Student: What is the target, and what are we starting from?
Target, glutaminase from Bacillales (possibly one domain of it): MQKTLQRYIEKNRAIAVQGEVADYIPELRKASVNTLGATVATADGDVVSAGDCSTQMTMQSVSKVMTLILALMDLGEEAVFSRVGMEPTGDPFNSIYKLEVRREAKPLNPMINAGAIAVSSMIVGKSVEDRLERIMDLVRVMSGNPDISYSREVYESEAAYGDRNRALAYFLKEHGMIEDVEEVLDLYFRQCAIVVTCEDLAKIGLCLAQFGRNAEGRQVVPPDIARLVKTFMVTCGMYDESGEFAIRVGIPAKSGVSGAIMASVPNRMGIGVVGPALNKRGNSVAGVKLLEDIAREWELSIF
Starting binder, a 74-residue minibinder: MMTDEELRGRARRLERLLLWFENEVSGAGEILTPEFDRRLAALFDENGVTEEEKAAYYRIIERVKAHRRAVEAR

Backbone model:
């Protein structure tokens, strides 16, 4: 397993030059184009790492999985999905057809930025700090890493230069979808800045693959929520490439603009990838190809 | 008081505009440009957006511009 992972990392590292490191905020520009690393955590208890697997990265959009889990645990499906939809983005015909019967607008799904901001507004807690701590505690228990924290530097960079997310939050407020823009954005920017490694992501993915049991055997996420979240990862997890990724790779995954990919293969393994060079859809160029190779080699497709 | 049809029409416009914001700005795109303003205006025309609704959207853009100006003044 380790030698196979190393071989595919070496094969796919050269592809990274076809991508670009995210640069919409200064702190993301600091990543190296050539970085490629991965960790696999198996249901049998093996942890296998290769390449630049010790590189720290921020979760970015991968954190949307964590906040969706917490919102579902706090409020239940009916409350959450009254405020955010279940449909993937992209197809105008599907969007128009699905929306025509509704009297109140809501974000399309919880894996796009507008949806994730709405979901973050639902997280129960006494303060932004309390809500962030609940999110980080979930990351800690799912990963088995008690030292999970967030990057103040990335958070501050997002808060200063995250114009698109700020516009989305003001849009949501203007139309009654959230109440407190600055409080919600403060939480959202902090959750995106949570720092992880490939091993942390692999173990979170393994927890989902085991329907909410972490590596220590504790049930830390209800099984029905773990299943539901993996379903959203299949349909919405890889930005505009979710459909193609489901066809070519065939495993639940969530990407982030740091070049992170967290994958969850039901009953088998979790996979964490770091590859900061992104394609035009916002996904790691080398990371996607690495996962395609591994999924073929180990027959990981759930289809 | 708005009728059910008017409420559904408003909901469709808002969801299309929200989807458009997500699609147009999901990458590293810039939203503080005249080009973005022109695309937004065209989208308003396509969706029958009222003058009151347009004003709400322009308040959003102005808030983002004001925030960026405050950051750059630091």
């Amino acid at each position: 397993m380790q030698k196979t992972l190393q071989r595919y990392i070496e094969k796919n590292r050269a592809i990274a030059v076809q991508g670009e490191v995210a640069d919409y905020i200064p702190e993301l520009r600091k990543a190296s184009v050539n970085t490629l690393g991965a960790t696999v955590a198996t249901a049998d208890g093996d942890v296998v790492s290769a390449g630049d697997c010790s590189t720290q990265m921020t979760m970015q959009s991968v954190s949307k999985v964590m906040t969706l889990i917490l919102a579902l645990m706090d409020l239940g499906e009916e409350a959450v999905f009254s405020r955010v939809g279940m449909e993937p983005t992209g197809d105008p015909f599907n969007s128009i057809y699905k929306l025509e019967v509704r009297r109140e607008a809501k974000p399309l799904n919880p894996m796009i930025n507008a949806g994730a901001i709405a979901v973050s507004s639902m997280i129960v807690g006494k303060s932004v700090e309390d809500r962030l701590e609940r999110i980080m505690d979930l990351v800690r228990v799912m990963s088995g890493n008690p030292d999970i924290s967030y990057s103040r530097e990335v958070y501050e960079s997002e808060a200063a230069y995250g114009d698109r997310n700020r516009a989305l939050a003001y849009f949501l407020k203007e139309h009654g979808m959230i109440e407190d823009v600055e409080e919600v954005l403060d939480l959202y920017f902090r959750q995106c800045a949570i720092v992880v490694t490939c091993e942390d992501l692999a173990k979170i993915g393994l927890c989902l693959a085991q329907f909410g049991r972490n590596a220590e055997g504790r049930q830390v996420v209800p099984p029905d929520i773990a299943r539901l979240v993996k379903t959203f990862m299949v349909t919405c997890g890889m930005y505009d490439e979710s459909g193609e990724f489901a066809i070519r790779v065939g495993i639940p995954a969530k990407s982030g603009v740091s070049g992170a990919i967290m994958a969850s293969v039901p009953n088998r393994m979790g996979i964490g990838v770091v590859g900061p060079a992104l394609n035009k859809r916002g996904n790691s160029v080398a990371g996607v190809k690495l996962l395609e190779d591994i999924a073929r080699e180990w027959e990981l497709s759930i289809f | 008081m708005m009728t059910d049809e008017e409420l559904r029409g408003r909901a469709r416009r808002l969801e299309r505009l929200l989807l458009w914001f997500e699609n147009e700005v999901s990458g590293a795109g810039e939203i503080l440009t005249p080009e973005f303003d022109r695309r937004l205006a065209a989208l308003f025309d396509e969706n029958g957006v009222t003058e009151e609704e347009k004003a709400a959207y322009y308040r959003i853009i102005e808030r983002v511009k004001a925030h960026r100006r405050a950051v750059e003044a630091r």

Tutor: Glutaminase converts glutamine to glutamate. The binder lays its helices 1 and 3 against it. In the middle, binder L18, F21, Y57 and I60 pack on the target's F171, a greasy hub. Near the start of helix 1, D4 and E15 form salt bridges with target R103 and R102. Along helix 3, R59 pairs with target E174 and R68 with D163, while H67 hydrogen-bonds to R166. E22's side chain hydrogen-bonds to the backbone of N113 and A114. Keep in mind that every pose and every verdict here is a structure prediction model's opinion, not a laboratory measurement.

Student: The first mutant combines L to Y at position 17 with L to N at position 32. What do those leucines do?

Tutor: L17 only grazes the target's F171, and L32 packs on D163. The score puts this mutant level with the working design, which stays unchanged. Y17 still grazes F171, and N32 loses its steady contact. Elsewhere, R10 gains a hydrogen bond to target H175 while R59 loses its salt bridge with E174, so gains and losses may roughly cancel.

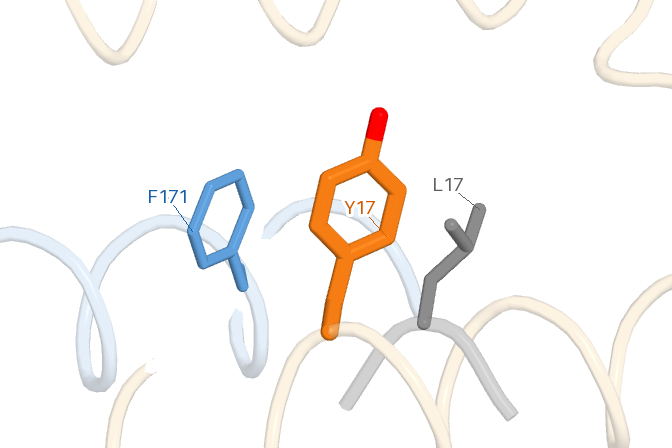
Close-up of L17Y near the target's F171, with the old side chain in gray, the new one in orange and the target in blue. Only one of the repeated predictions is pictured each time, with dashes for its possible hydrogen bonds; the discussion ignores those that don't recur across predictions.

Student: Next, I to F at position 60 and R to F at position 68, both on helix 3.

Tutor: I60 packs on the target's A167, Y170 and F171. R68 packs on Y161 and forms a salt bridge with D163. Predicted affinity falls sharply, so both mutations are dropped. The model cannot place this mutant with confidence, so there are no new contacts to interpret. One plausible factor is that phenylalanine has no charge to offer D163, but the two mutations are not separated.

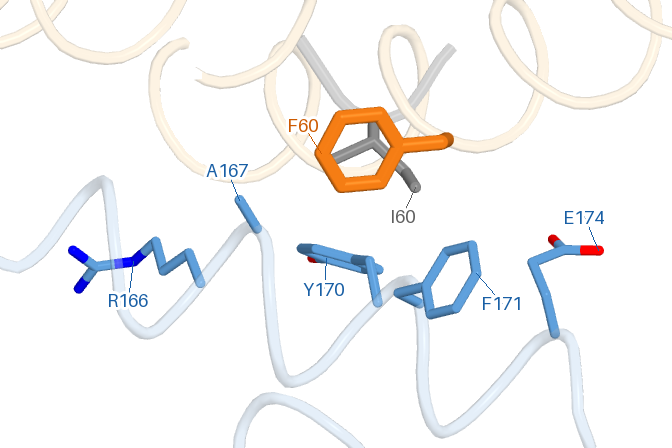
Close-up of I60F among the target's A167, Y170, F171 and E174.

Student: What about V to Y at position 64 with R to V at position 68?

Tutor: V64 packs on the target's D163, R166, A167 and Y170, and R68 is again the partner of D163. This mutant is far inferior by the score, and the working design stands. Again the pose is too uncertain to read. Valine at 68 cannot keep the salt bridge, which may contribute, though Y64 could be equally to blame.

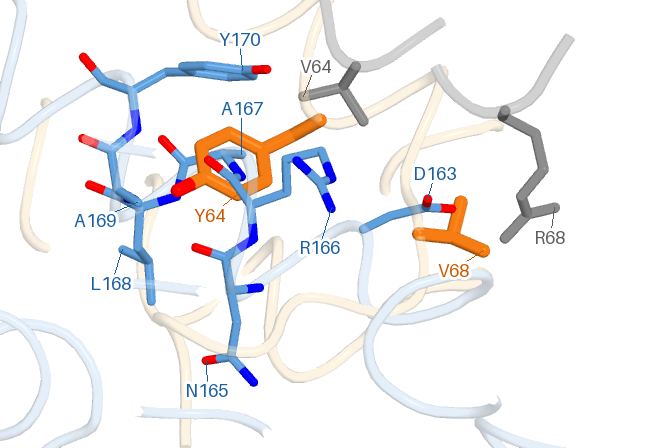
Close-up of V64Y and R68V, laid onto the earlier pose, near the target's D163, R166, A167 and Y170.

Student: Now the loop: A to L at position 28 and L to I at position 32.

Tutor: A28 just grazes the target's R164, and L32 packs on D163. The calculation disfavors the mutant, and neither mutation is kept. L28 has no steady contact and I32 only brushes D163. Binder I31 also stops packing on R164. The extra bulk at 28 apparently finds nothing greasy to cover.

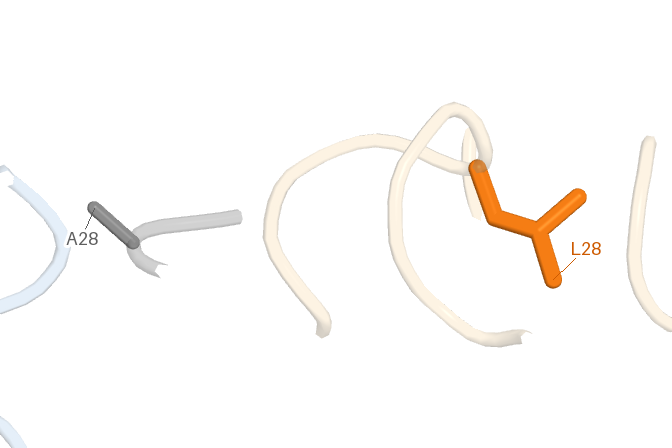
Close-up of A28L, with the old binder laid onto the new pose and no target residue close enough to be drawn.

Student: Then D to E at position 4, with E to L at position 24.

Tutor: D4 holds a salt bridge with the target's R103, while E24 touches nothing steadily. This mutant is predicted to bind more tightly, and it becomes the working design. Surprisingly, E4 loses that salt bridge and merely grazes R102, and L24 still makes no steady contact. The whole pose shifts: E15 now pairs with R103 instead of R102 and packs on L108. The contacts don't show which mutation matters.

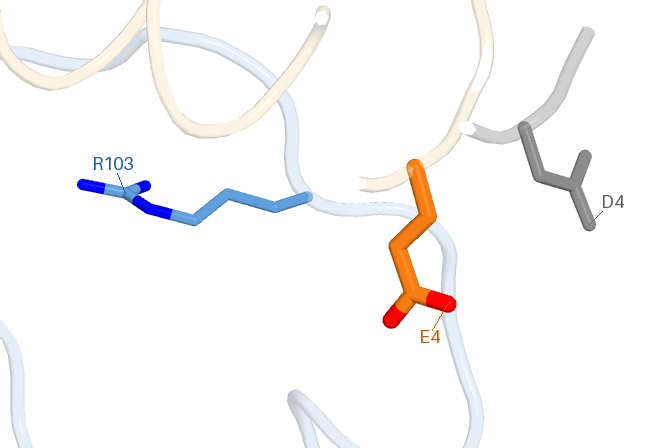
Close-up of D4E near the target's R103.

Student: E15 now has that salt bridge. What if it goes from E to Q at position 15, alone?

Tutor: In the working design, E15 pairs with the target's R103 and packs on L108. Removing the charge is favored by the calculation, so Q15 is carried forward. Its side chain hydrogen-bonds to the backbone of K106 and still packs on L108. Presumably a neutral amide suits this spot because it can hydrogen-bond without needing a charged partner.

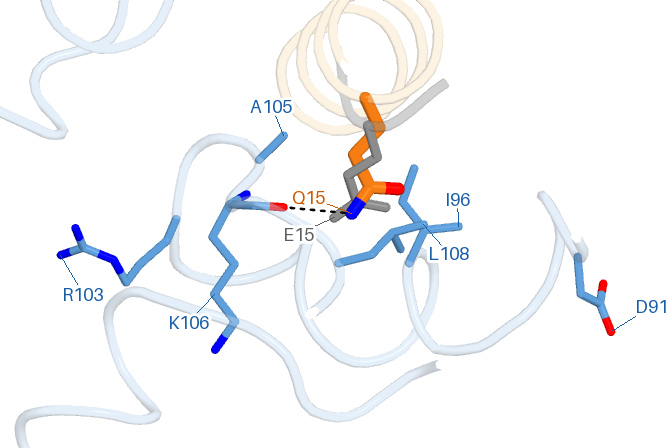
Close-up of E15Q near the target's R103, K106 and L108.

Student: Another single mutation: E to Y at position 22.

Tutor: E22 packs on the target's I112 and N113, and its side chain hydrogen-bonds to N113's backbone. Predicted affinity drops by a large margin, so E22 stays. Y22 turns to R164, packing on it and bonding to it through its own backbone. It gives up both I112 and N113, a loss that the ring's size does not seem to repay.

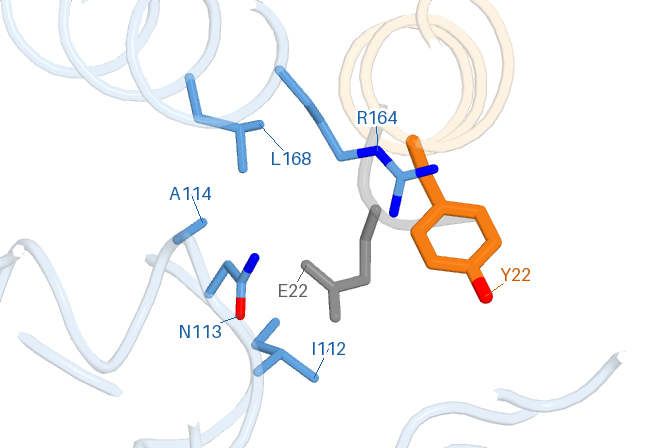
Close-up of E22Y near the target's I112, N113 and R164.

Student: And E to R at the same position, 22?

Tutor: The starting contacts are the same, to I112 and N113. By the score, R22 is much inferior, and the working design keeps its glutamate. The arginine gains a salt bridge with the target's D240 and packs on T89 and I112, yet loses N113. A new charge pair evidently doesn't guarantee a better prediction.

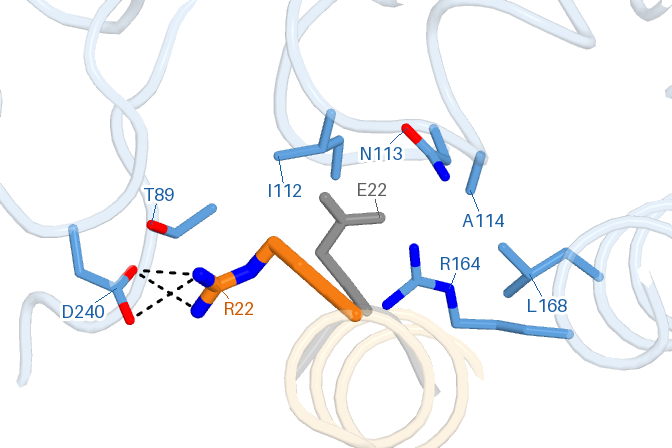
Close-up of E22R near the target's T89, I112, N113 and D240.

Student: Suppose 22 goes from E to N, and R goes to K at position 68.

Tutor: E22 sits as before, and R68 packs on the target's Y161 and D163 while pairing with D163. The mutant is predicted to bind far more weakly, so neither mutation is kept. N22 keeps the hydrogen bond to N113's backbone but no longer packs on N113, perhaps because it is shorter. K68 keeps the salt bridge but loses Y161. Either change could matter.

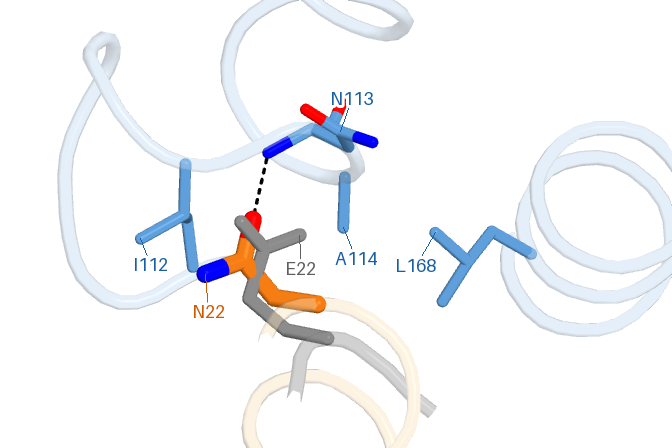
Close-up of E22N near the target's I112 and N113.

Student: Back to the start of helix 1: E to Y at position 4, plus L to Q at position 17.

Tutor: E4 has no steady contact, while L17 packs on the target's F171. The calculation strongly disfavors the pair, and the working design is unchanged. Y4 finds no steady contact either, and Q17 only grazes F171. R10 also lets go of H175. A polar amide is probably a poorer match for an aromatic ring than leucine, but Y4's share is unknown.

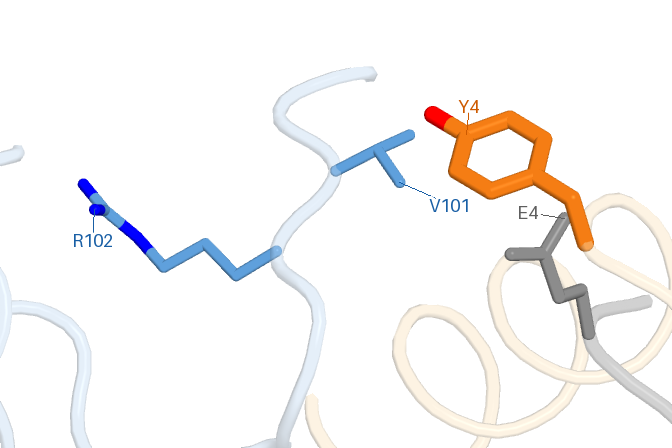
Close-up of E4Y near the target's V101 and R102.

Student: Next, L to V at position 18 and S to E at position 26.

Tutor: L18 packs on the target's A114 and L168, and S26 on Y24. This mutant comes out inferior by the score, and both mutations are left behind. V18 only skims A114 and L168, as might be expected of a smaller side chain, and E26 loses Y24. Their effects can't be separated.

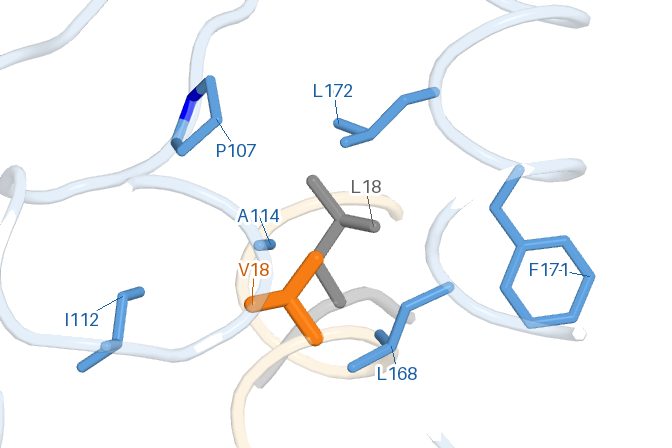
Close-up of L18V near the target's A114, L168 and F171.

Student: What about L to F at position 14 with L to F at position 43?

Tutor: L14 packs on the target's A105 and H175. L43, on helix 2, has no steady contact. Predicted affinity rises, and this mutant is the new working design. F14 keeps A105 and H175 and adds F171 and L172, while F43 still touches nothing steadily. The larger aromatic side chain probably covers more of the greasy surface, though F43 may help in ways the contacts don't show.

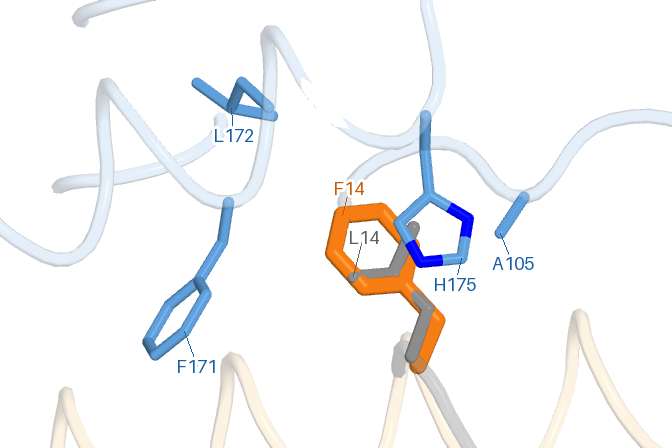
Close-up of L14F near the target's A105, F171, L172 and H175.

Student: Position 4 again, this time E to F and nothing else.

Tutor: E4 barely reaches the target's R103. F4 is predicted to bind far more weakly, so E4 remains. The phenylalanine does gain a greasy contact, L99, but R10 stops packing on H175, A11 on A105 and F14 on L172. The new contact seems to cost more than it brings.

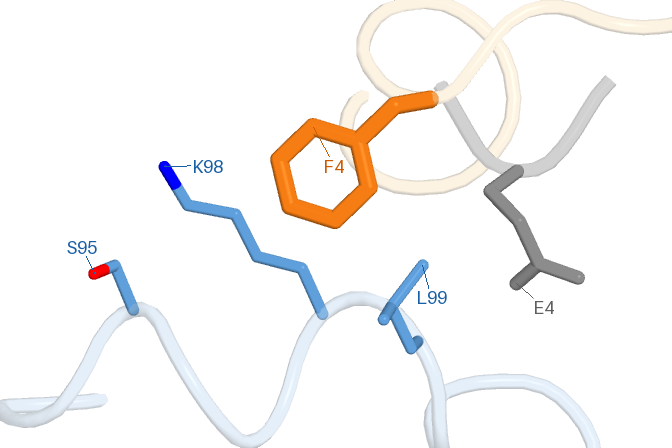
Close-up of E4F near the target's L99, with the old binder laid onto the new pose.

Student: Now L to Y at position 18, with R to K at position 63.

Tutor: L18 packs on the target's P107 and A114, and R63 on Y170. The score falls a long way, and the working design stays put. Y18 actually touches more, namely I112, A114, L168 and F171, and K63 keeps Y170. But the pose shifts, F14 loses L172, and binder E30 ends up near D163, where like charges should repel.

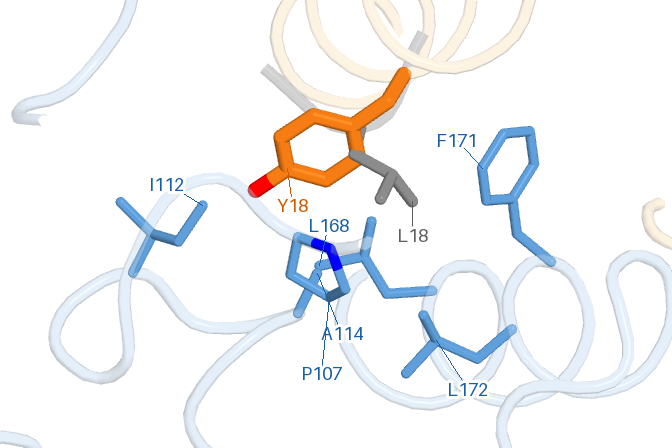
Close-up of L18Y near the target's P107, I112, A114, L168 and F171.

Student: Finally, F back to L at position 14, and I to V at position 60.

Tutor: F14 packs on the target's A105, F171, L172 and H175; I60 on Y170, F171 and E174. The calculation disfavors this mutant, so F14 and I60 stay. L14 loses F171 and L172, whereas V60 keeps its contacts and adds A167. That fits a useful aromatic at 14, without proving it.

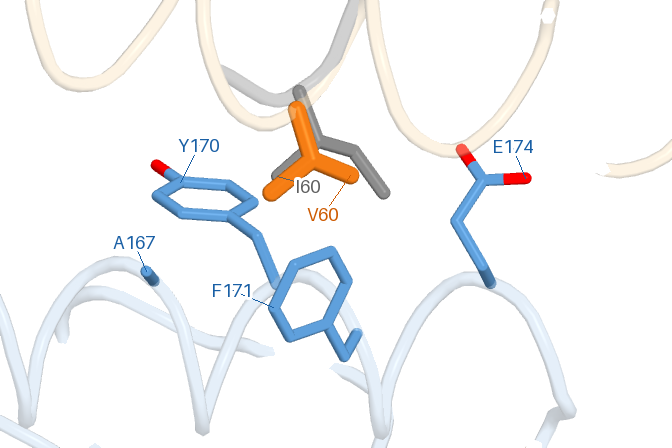
Close-up of I60V near the target's A167, Y170, F171 and E174.

Student: So which design ends up best?

Tutor: The one carrying D4E, E24L, E15Q, L14F and L43F. It is far superior to the starting design by the score, and its predicted interface is confident.
Final binder: MMTEEELRGRARRFQRLLLWFENLVSGAGEILTPEFDRRLAAFFDENGVTEEEKAAYYRIIERVKAHRRAVEAR

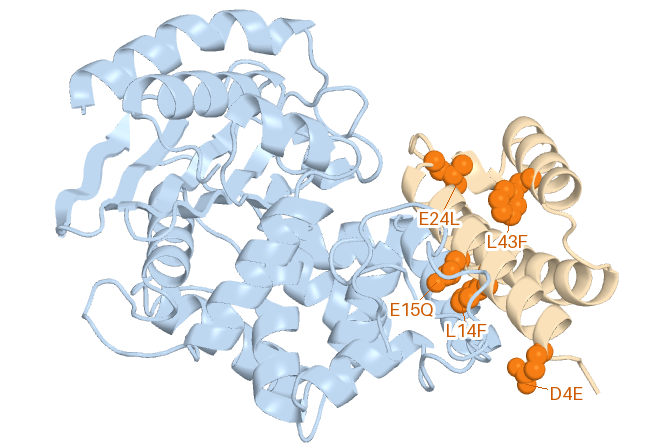
The whole final complex, with the target in pale blue, the binder in pale orange and the changed side chains as orange spheres.

Student: What does this target want from a binder?

Tutor: The predictions favor a greasy center around the target's F171, built from F14, L17, F21, Y57, I60 and I61. An aromatic looks good at 14, and glutamine looks risky at 17, though both were tested in company. Leucine is the safest choice at 18: valine and tyrosine both fared worse, each alongside another mutation.

At 15, a neutral side chain that hydrogen-bonds to K106's backbone is favored over a charged one, and that test was clean. At 22, keep glutamate: tyrosine and arginine each failed alone, and all three replacements lost their packing on N113. At 4, keep glutamate and avoid phenylalanine; tyrosine is also doubtful.

On helix 3, keep R68 opposite D163, and V64 and I60 as they are. Every mutant there scored worse, but always with two mutations at once, so hold that advice more loosely. Above all, don't just count contacts: several mutants gained some and were still predicted to bind more weakly.